# Nanobody replacements against human SPTBN5

Target, a segment of human spectrin beta chain, non-erythrocytic 5 (SPTBN5): TPTMEGSLEFKQHLLPGGRQPSSSSWDSCRGNLQGSSLSLFLDERMAAEKVASIALLDLTGARCERLRGRHGRKHTFSLRLTSGAEILFAAPSEEQAESWWRALGSTAA

Starting binder, a 123-residue nanobody: DVQLVESGGGLVQPGGSLRLSCAASGRTFSSYAMGWFRQAPGKEREFIGAISWRGGSTYYAVSEKGRFTISRDNSKNTLYLQMNSLRPEDTAVYYCAAKSGFTFELPTEYDYWGQGTLVTVSS

In silico complex, binder last:
Amino acid sequence: TPTMEGSLEFKQHLLPGGRQPSSSSWDSCRGNLQGSSLSLFLDERMAAEKVASIALLDLTGARCERLRGRHGRKHTFSLRLTSGAEILFAAPSEEQAESWWRALGSTAA
Amino acid sequence: DVQLVESGGGLVQPGGSLRLSCAASGRTFSSYAMGWFRQAPGKEREFIGAISWRGGSTYYAVSEKGRFTISRDNSKNTLYLQMNSLRPEDTAVYYCAAKSGFTFELPTEYDYWGQGTLVTVSS
């Protein structure tokens, strides 16, 4: 049973090593947080079948921060991985962004 | 699983342009981040650039910035590399590769590889 799941938009802000991408824009996915892992799927069907995740993120040692309307979205938070990569997320509502932030923060210690 | 086949390689003069294609078959192409790599004789495989599964994010090796453009057309299951202002040192076998997850520059992160297409830049 996942700790949290739902629709998200995401954007890769920093690459591993902290390097900036040449270009980056928002994309959509279905997120599924289970244990210390965050899986991103292309859509709801792929998430339900747990097949062909578009990303699997290990949250061990990660930092999660609330952002307030940055990068062209309102309900945002960031996830900085120990690799130096940083992914920005946007939730459909402020309430969901808060829920994601709390769930990710409690996992990423 | 996805199978990848590169095409479009050949002989081109310095300063010329060439467009490489990477045709994908098998499982859902749109679920993979894609990368282009090359390997010159006697050298290690070198990262060129990568593109996210819907094309919203692209990343290029610093040394190739500005000359090469990566794009994809998910309706045709095809990845492209547009190469401009080609130089003799661009001579190499060019590979496309696919991975799940975000784009990255390390070859060991990619699970599926094409067989390569040779590009020769010579007068």

The target site included nonpolar strand residues (Phe10, Leu40, Ile54, Ala55, Leu57, Ile87) and the polar Gln12, Asp27 and Ser28. One target loop carried Leu15, Pro16, Arg19, Pro21 and a serine run from Ser22 to Ser25, while Leu42 and Asp43 led into a helix bearing Arg45 and Met46.

Nothing was assayed: all structures and effects on binding were model predictions. Numbering is sequential along each chain and follows no antibody scheme. Each mutant was built on the best design so far, called the reference. The starting binder had no reliable placement on the target.

## CDR2 and the middle of CDR3

S57R+Y59T was evaluated, and this binder was predicted to bind more weakly than the start. It put a long cation in place of a serine and removed an aromatic ring, both in CDR2. Neither design could be placed reliably, so contacts offered no explanation. The start remained the reference.

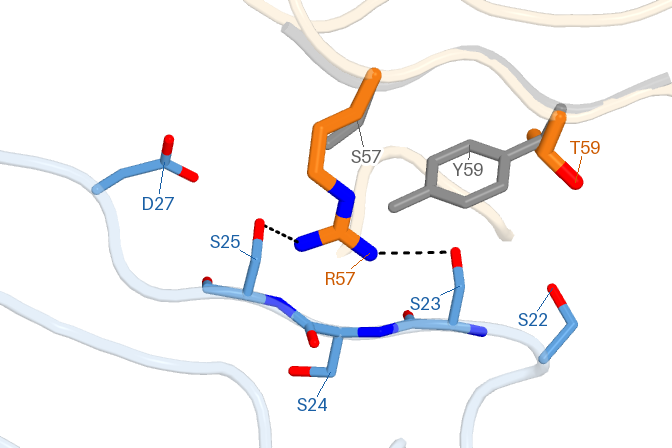
S57R+Y59T near target Ser22 to Ser25 and Asp27, with the old binder laid onto the new pose, old side chains gray, new ones orange and target residues blue. The close-ups each come from a single predicted structure, whose polar contacts are dashed; the text counts only contacts that most of the models share.

The model said M34V+T103P strengthened the interface. The binder now had a credible pose, with its CDR3 Pro103 grazing target Gln12 and Leu15 and its CDR1 Val34 making no lasting contact. Proline may have restricted the loop's shape, but the two effects could not be separated. This mutant became the reference.

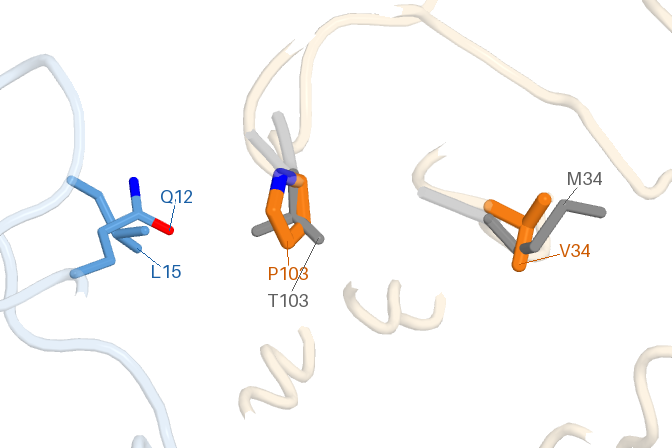
M34V+T103P, shown with target Gln12 and Leu15.

One would expect S52A+P103T to bind more weakly than the reference, though with some doubt. Binder Ser52 in CDR2 had held no stable contact, and Pro103 only light ones, yet the pose became uncertain without them. An effect on loop shape was possible. Neither replacement was kept.

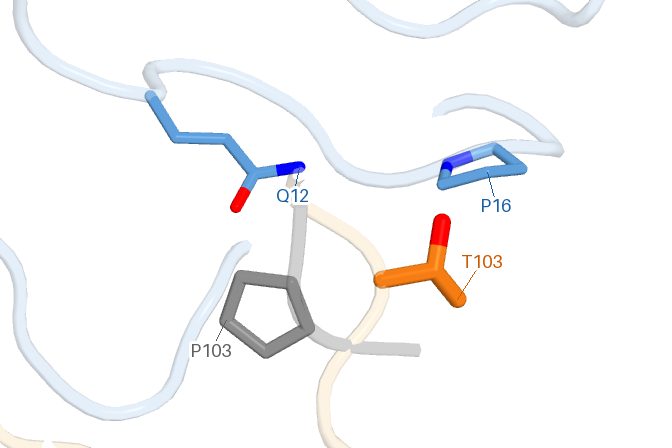
P103T, shown with target Gln12 and Pro16.

Grafting T28I+P103T onto the reference loosened its predicted grip. Binder Thr28 in CDR1 had brushed target Met46, but the mutant could not be placed well enough to judge the isoleucine. The shared P103T suggested that proline helped in this background, although it was never removed alone. The reference stood.

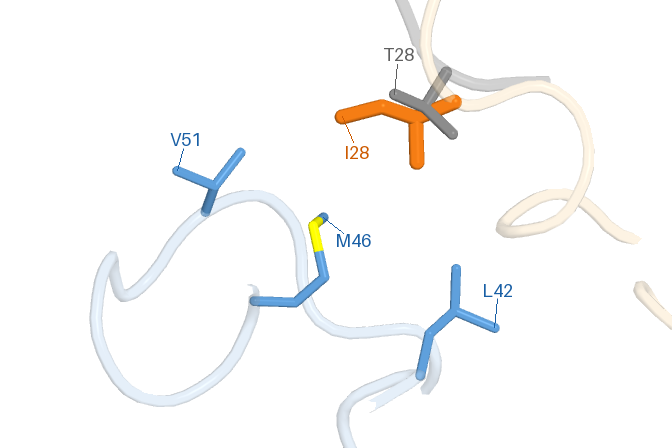
T28I, shown with target Leu42, Met46 and Val51.

Mutant S57M+P103T was annotated as preserving predicted affinity. Binder Ser57 had rested against target Ser24 and hydrogen-bonded to it, whereas the longer Met57 lay against target Gln12, Leu15 and Pro21. Binder Thr103 made no persistent contact. The methionine's packing may have offset the loss of the bond and the proline. The mutant was not adopted.

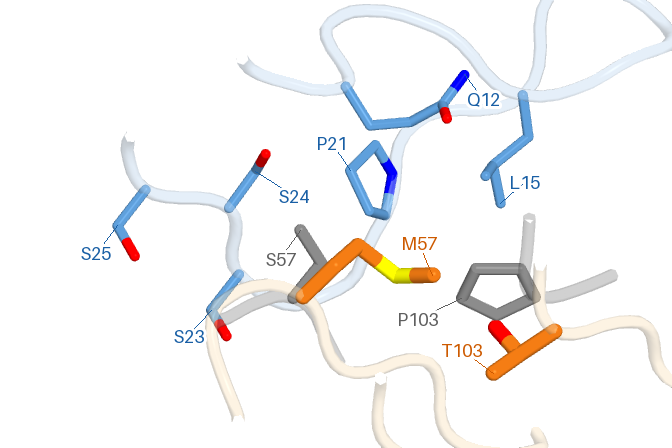
S57M+P103T, shown with target Gln12, Leu15, Pro21 and Ser24.

## CDR3 along target Pro16 and Ile54

For modelled binding, P103A+F104W was harmful. Binder Phe104 had packed against target Pro16, with binder Pro103 skimming target Gln12 and Leu15. With a more flexible alanine and a bulkier ring, no dependable pose emerged. Either replacement could have been responsible, and both were set aside.

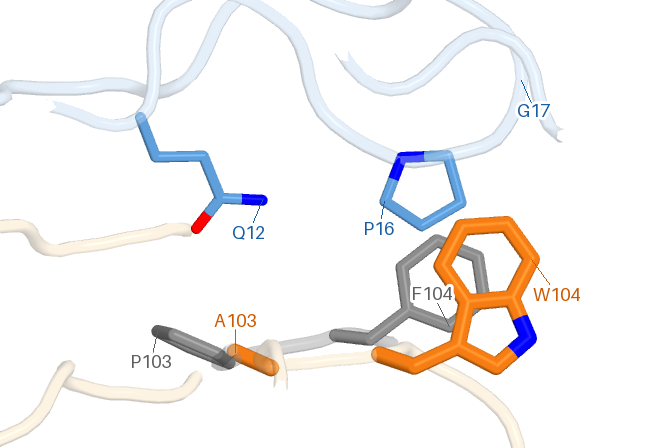
P103A+F104W, shown with target Gln12, Pro16 and Gly17.

On evaluation, V34M+S100T+P103T+F104W was predicted to bind more strongly than the reference. Binder Thr100, with its extra methyl group, packed against target Ile54, which serine had only grazed. Binder Thr103 and Trp104 lightly met target Pro16 and Leu15, respectively, and position 34 still had no stable contact. Elsewhere, binder Ser57 gained a hydrogen bond to the target Ser25 backbone, and binder Phe102 settled against target Leu40.

The gain may have come from a broader reseating, and proline at 103 was evidently dispensable here. This new reference differed from the start only by S100T+F104W.

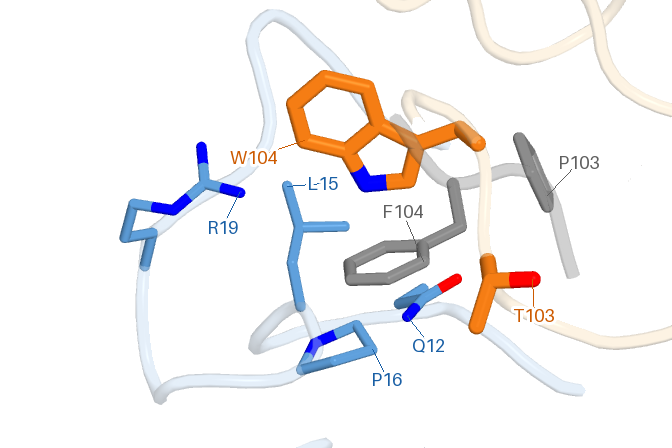
P103T+F104W, shown with target Gln12, Leu15, Pro16 and Arg19.

According to the model, A50G+G101D weakened the interface. Binder Gly101 had formed a backbone-to-backbone hydrogen bond with target Ile54, which Asp101 scarcely reached. Binder Thr28 also lost its packing against target Met46, while CDR2 position 50 had no steady contact in either form. A charged side chain plausibly hindered the close approach of the backbones. The reference was retained.

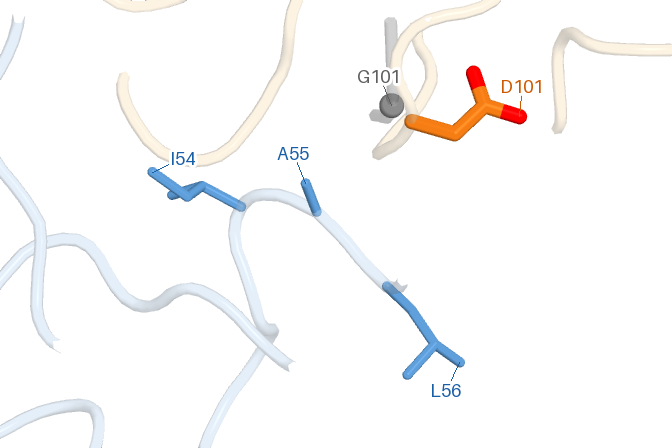
G101D, shown with target Ile54, Ala55 and Leu56.

The A33G+A50G+T100S mutant would be expected to bind more tightly than the reference. Binder positions 33 and 50 had no regular target contact before or after, and Ser100 still packed against target Ile54. Binder Thr103 gained packing against target Pro16, while binder Ser57 lost a hydrogen bond to target Ser24. Removing methyl groups may have let the loops settle differently, but the contacts gave no clear cause.

All three replacements were carried forward. The presence of A50G here made G101D the likelier source of the preceding loss.

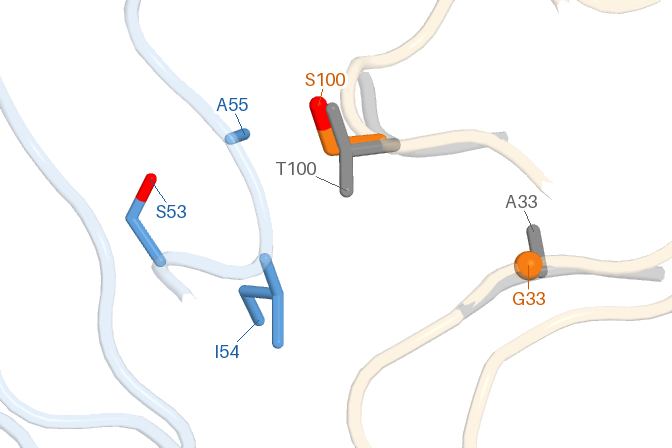
A33G+T100S, shown with target Ser53, Ile54 and Ala55.

## CDR1 and CDR2 between the serine run and the helix

Adding R27F+G33A to the reference slightly loosened its computed grip. Binder Arg27 had just reached target Val51, whereas Phe27 found no steady partner, nor did either residue at binder position 33. The backbone of binder Tyr60 gained a hydrogen bond to target Arg19, so the contacts did not readily explain the small decline. The pair was dropped.

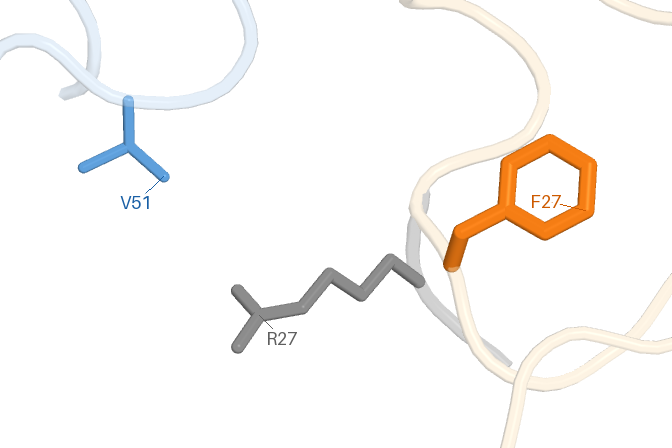
R27F, shown with target Val51.

Mutant R54E was annotated as sharply lowering predicted affinity. In CDR2, binder Arg54 had packed against target Asp27 and Leu42, formed a salt bridge with that aspartate, and hydrogen-bonded to the backbones of target Ser28 and Leu42. With Glu54, the binder had no reliable pose. Glutamate cannot donate those bonds and would bring negative charge toward target Asp27, which probably explained the large loss from a single replacement. Arg54 stayed.

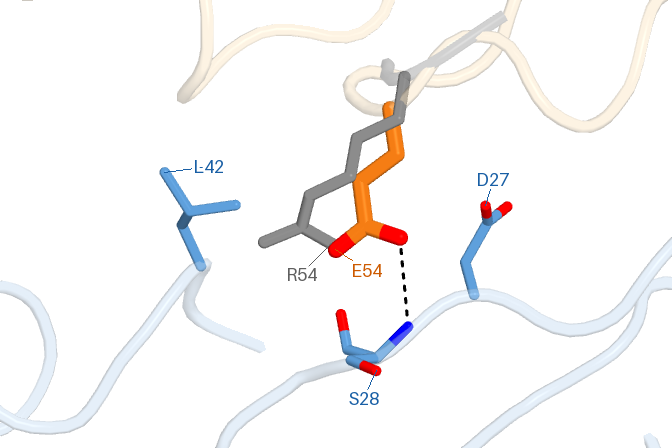
R54E, shown with target Asp27, Ser28 and Leu42.

For predicted binding, S30R+S57T was essentially inconsequential. Binder Arg30 only brushed target Leu42, as serine had. Binder Thr57 kept the packing against target Ser24, added Pro21, and bonded to Ser24 in place of the Ser25 backbone. Binder Gly56 and Tyr59 gained hydrogen bonds to target Ser25 and Gln12, respectively, but binder Arg27 came near the like-charged target Arg45. Gains and costs may have cancelled, and the reference was unchanged.

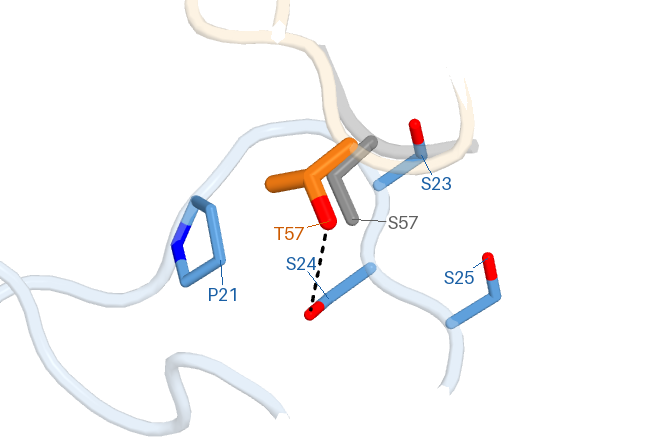
S57T, shown with target Pro21, Ser23, Ser24 and Ser25.

R27F+S30R+S100T was evaluated and was computed to bind more strongly than the reference. This time binder Arg30 packed against target Leu42 and formed a salt bridge with target Asp43, despite lying near target Arg45. Binder Phe27 gave up the faint contact with target Val51, and binder Thr100 packed against target Ile54 as serine had.

Removing the charge at binder position 27 may have made an arginine at 30 easier to accommodate, though no mutant isolated this. The triple replacement became the reference.

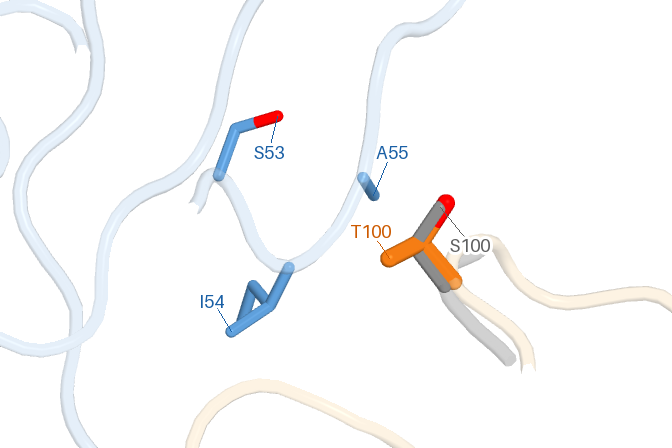
S100T, shown with target Ser53, Ile54 and Ala55.

The model said S57T alone weakened the interface. Binder Thr57 again met target Pro21 and exchanged the bond to the Ser25 backbone for one to Ser24. Binder Gly56 and Tyr59 gained hydrogen bonds to target Ser25 and Arg19, respectively. However, the binder's Thr58 backbone lost a bond to target Ser23, its Tyr59 came off target Pro21, and its Val62 came off target Arg19.

In this background, the branched side chain seemed to shift the neighbouring stretch at a net cost. Ser57 was kept.

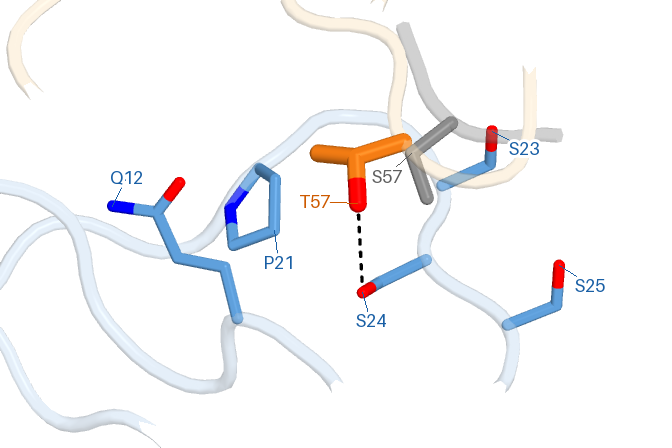
S57T, shown with target Gln12, Pro21 and Ser23 to Ser25.

## CDR1 and the CDR3 flank

One would expect T28I+T103N to bind about as tightly as the reference. Binder Ile28 skimmed target Met46 and Ala52, and binder Asn103 lay against target Pro16, just as the threonines had. The binder's Thr58 backbone rearranged its bonding to target Ser22 and lost a bond to Ser23, while binder Arg54 lost packing against target Asp27. These shifts had no evident net effect, and neither replacement was retained.

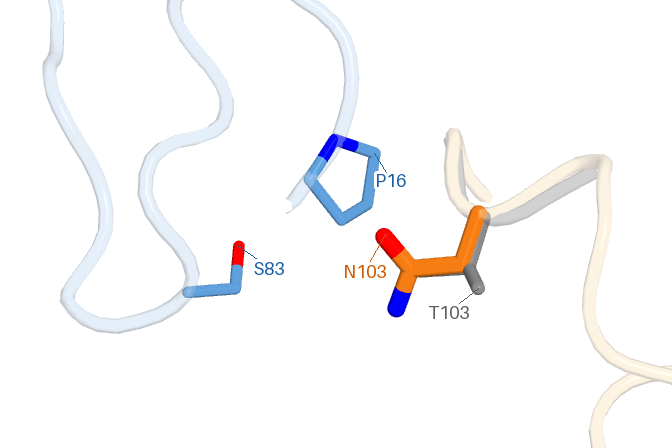
T103N, shown with target Pro16 and Ser83.

Grafting G33A+M34V onto the reference slightly improved its predicted grip. Neither CDR1 position steadily touched the target before or after, so contacts did not account for the gain. Alanine and valine may have supported the loop from within. Both were carried forward.

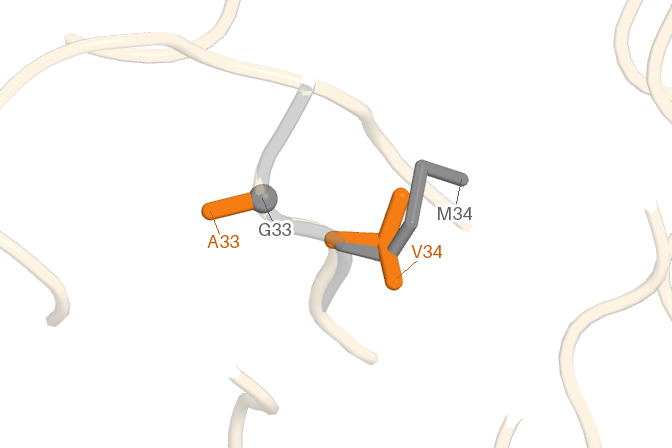
G33A+M34V, with no target residue close enough to be drawn.

Mutant T28I+E109D was annotated as affinity-preserving in the model. Binder Ile28 packed against target Met46, which threonine had only grazed, while CDR3 position 109 had no stable contact with either acidic side chain. The added nonpolar contact brought the pair no evident benefit, and the reference stood.

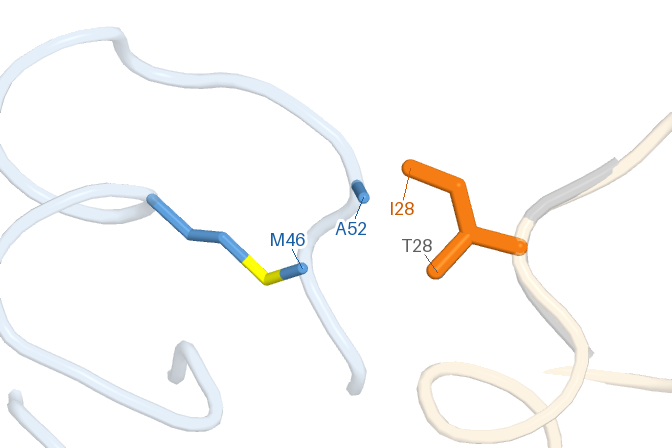
T28I, shown with target Met46 and Ala52.

## The whole interface

The best design overall was the reference reached with G33A+M34V. It differed from the start by R27F+S30R+M34V+A50G+S100T+F104W, was predicted to bind far better, and had a confidently modelled interface.

Final binder: DVQLVESGGGLVQPGGSLRLSCAASGFTFRSYAVGWFRQAPGKEREFIGGISWRGGSTYYAVSEKGRFTISRDNSKNTLYLQMNSLRPEDTAVYYCAAKTGFTWELPTEYDYWGQGTLVTVSS

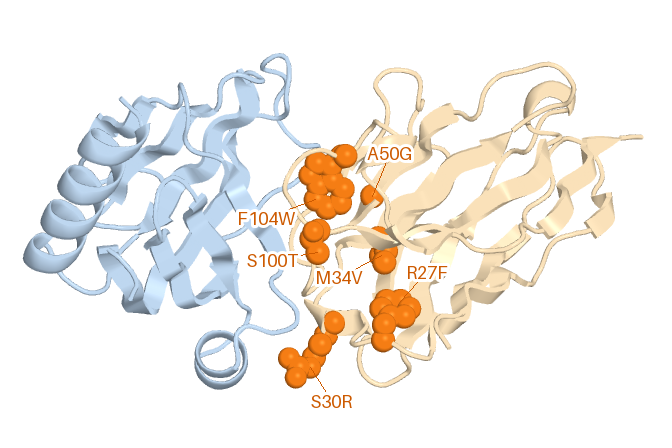
The whole final complex, with the target pale blue, the binder pale orange and side chains that differ from the start as orange spheres.

In CDR2, the predictions favored arginine at binder position 54, paired with target Asp27 and bonded to the nearby backbone. They also favored serine at 57 in the later background, within a binder stretch from Gly56 to Tyr60 that hydrogen-bonded along the target's serine run. Binder Trp53 covered target Phe10 and Ile54, and binder Tyr59 covered target Leu15 and Pro21.

In CDR3, they favored serine or threonine at 100 and glycine at 101, both against target Ile54. Binder Phe102, never varied, supplied an aromatic ring to the patch around target Phe10, Leu40, Ala55, Leu57 and Ile87. Binder Thr103 met target Pro16, binder Trp104 bonded to target Gln12, and binder Glu105 paired with target Arg19.

Binder Arg30 was favored only in combination, and in the final model it lay against target Leu42 without the Asp43 salt bridge. Binder positions 33, 34 and 50 appeared to act indirectly, while a larger nonpolar residue at 28 showed no benefit. The predictions argued against threonine at 57 in the later background, probably against aspartate at 101, and most strongly against reversing the charge at 54.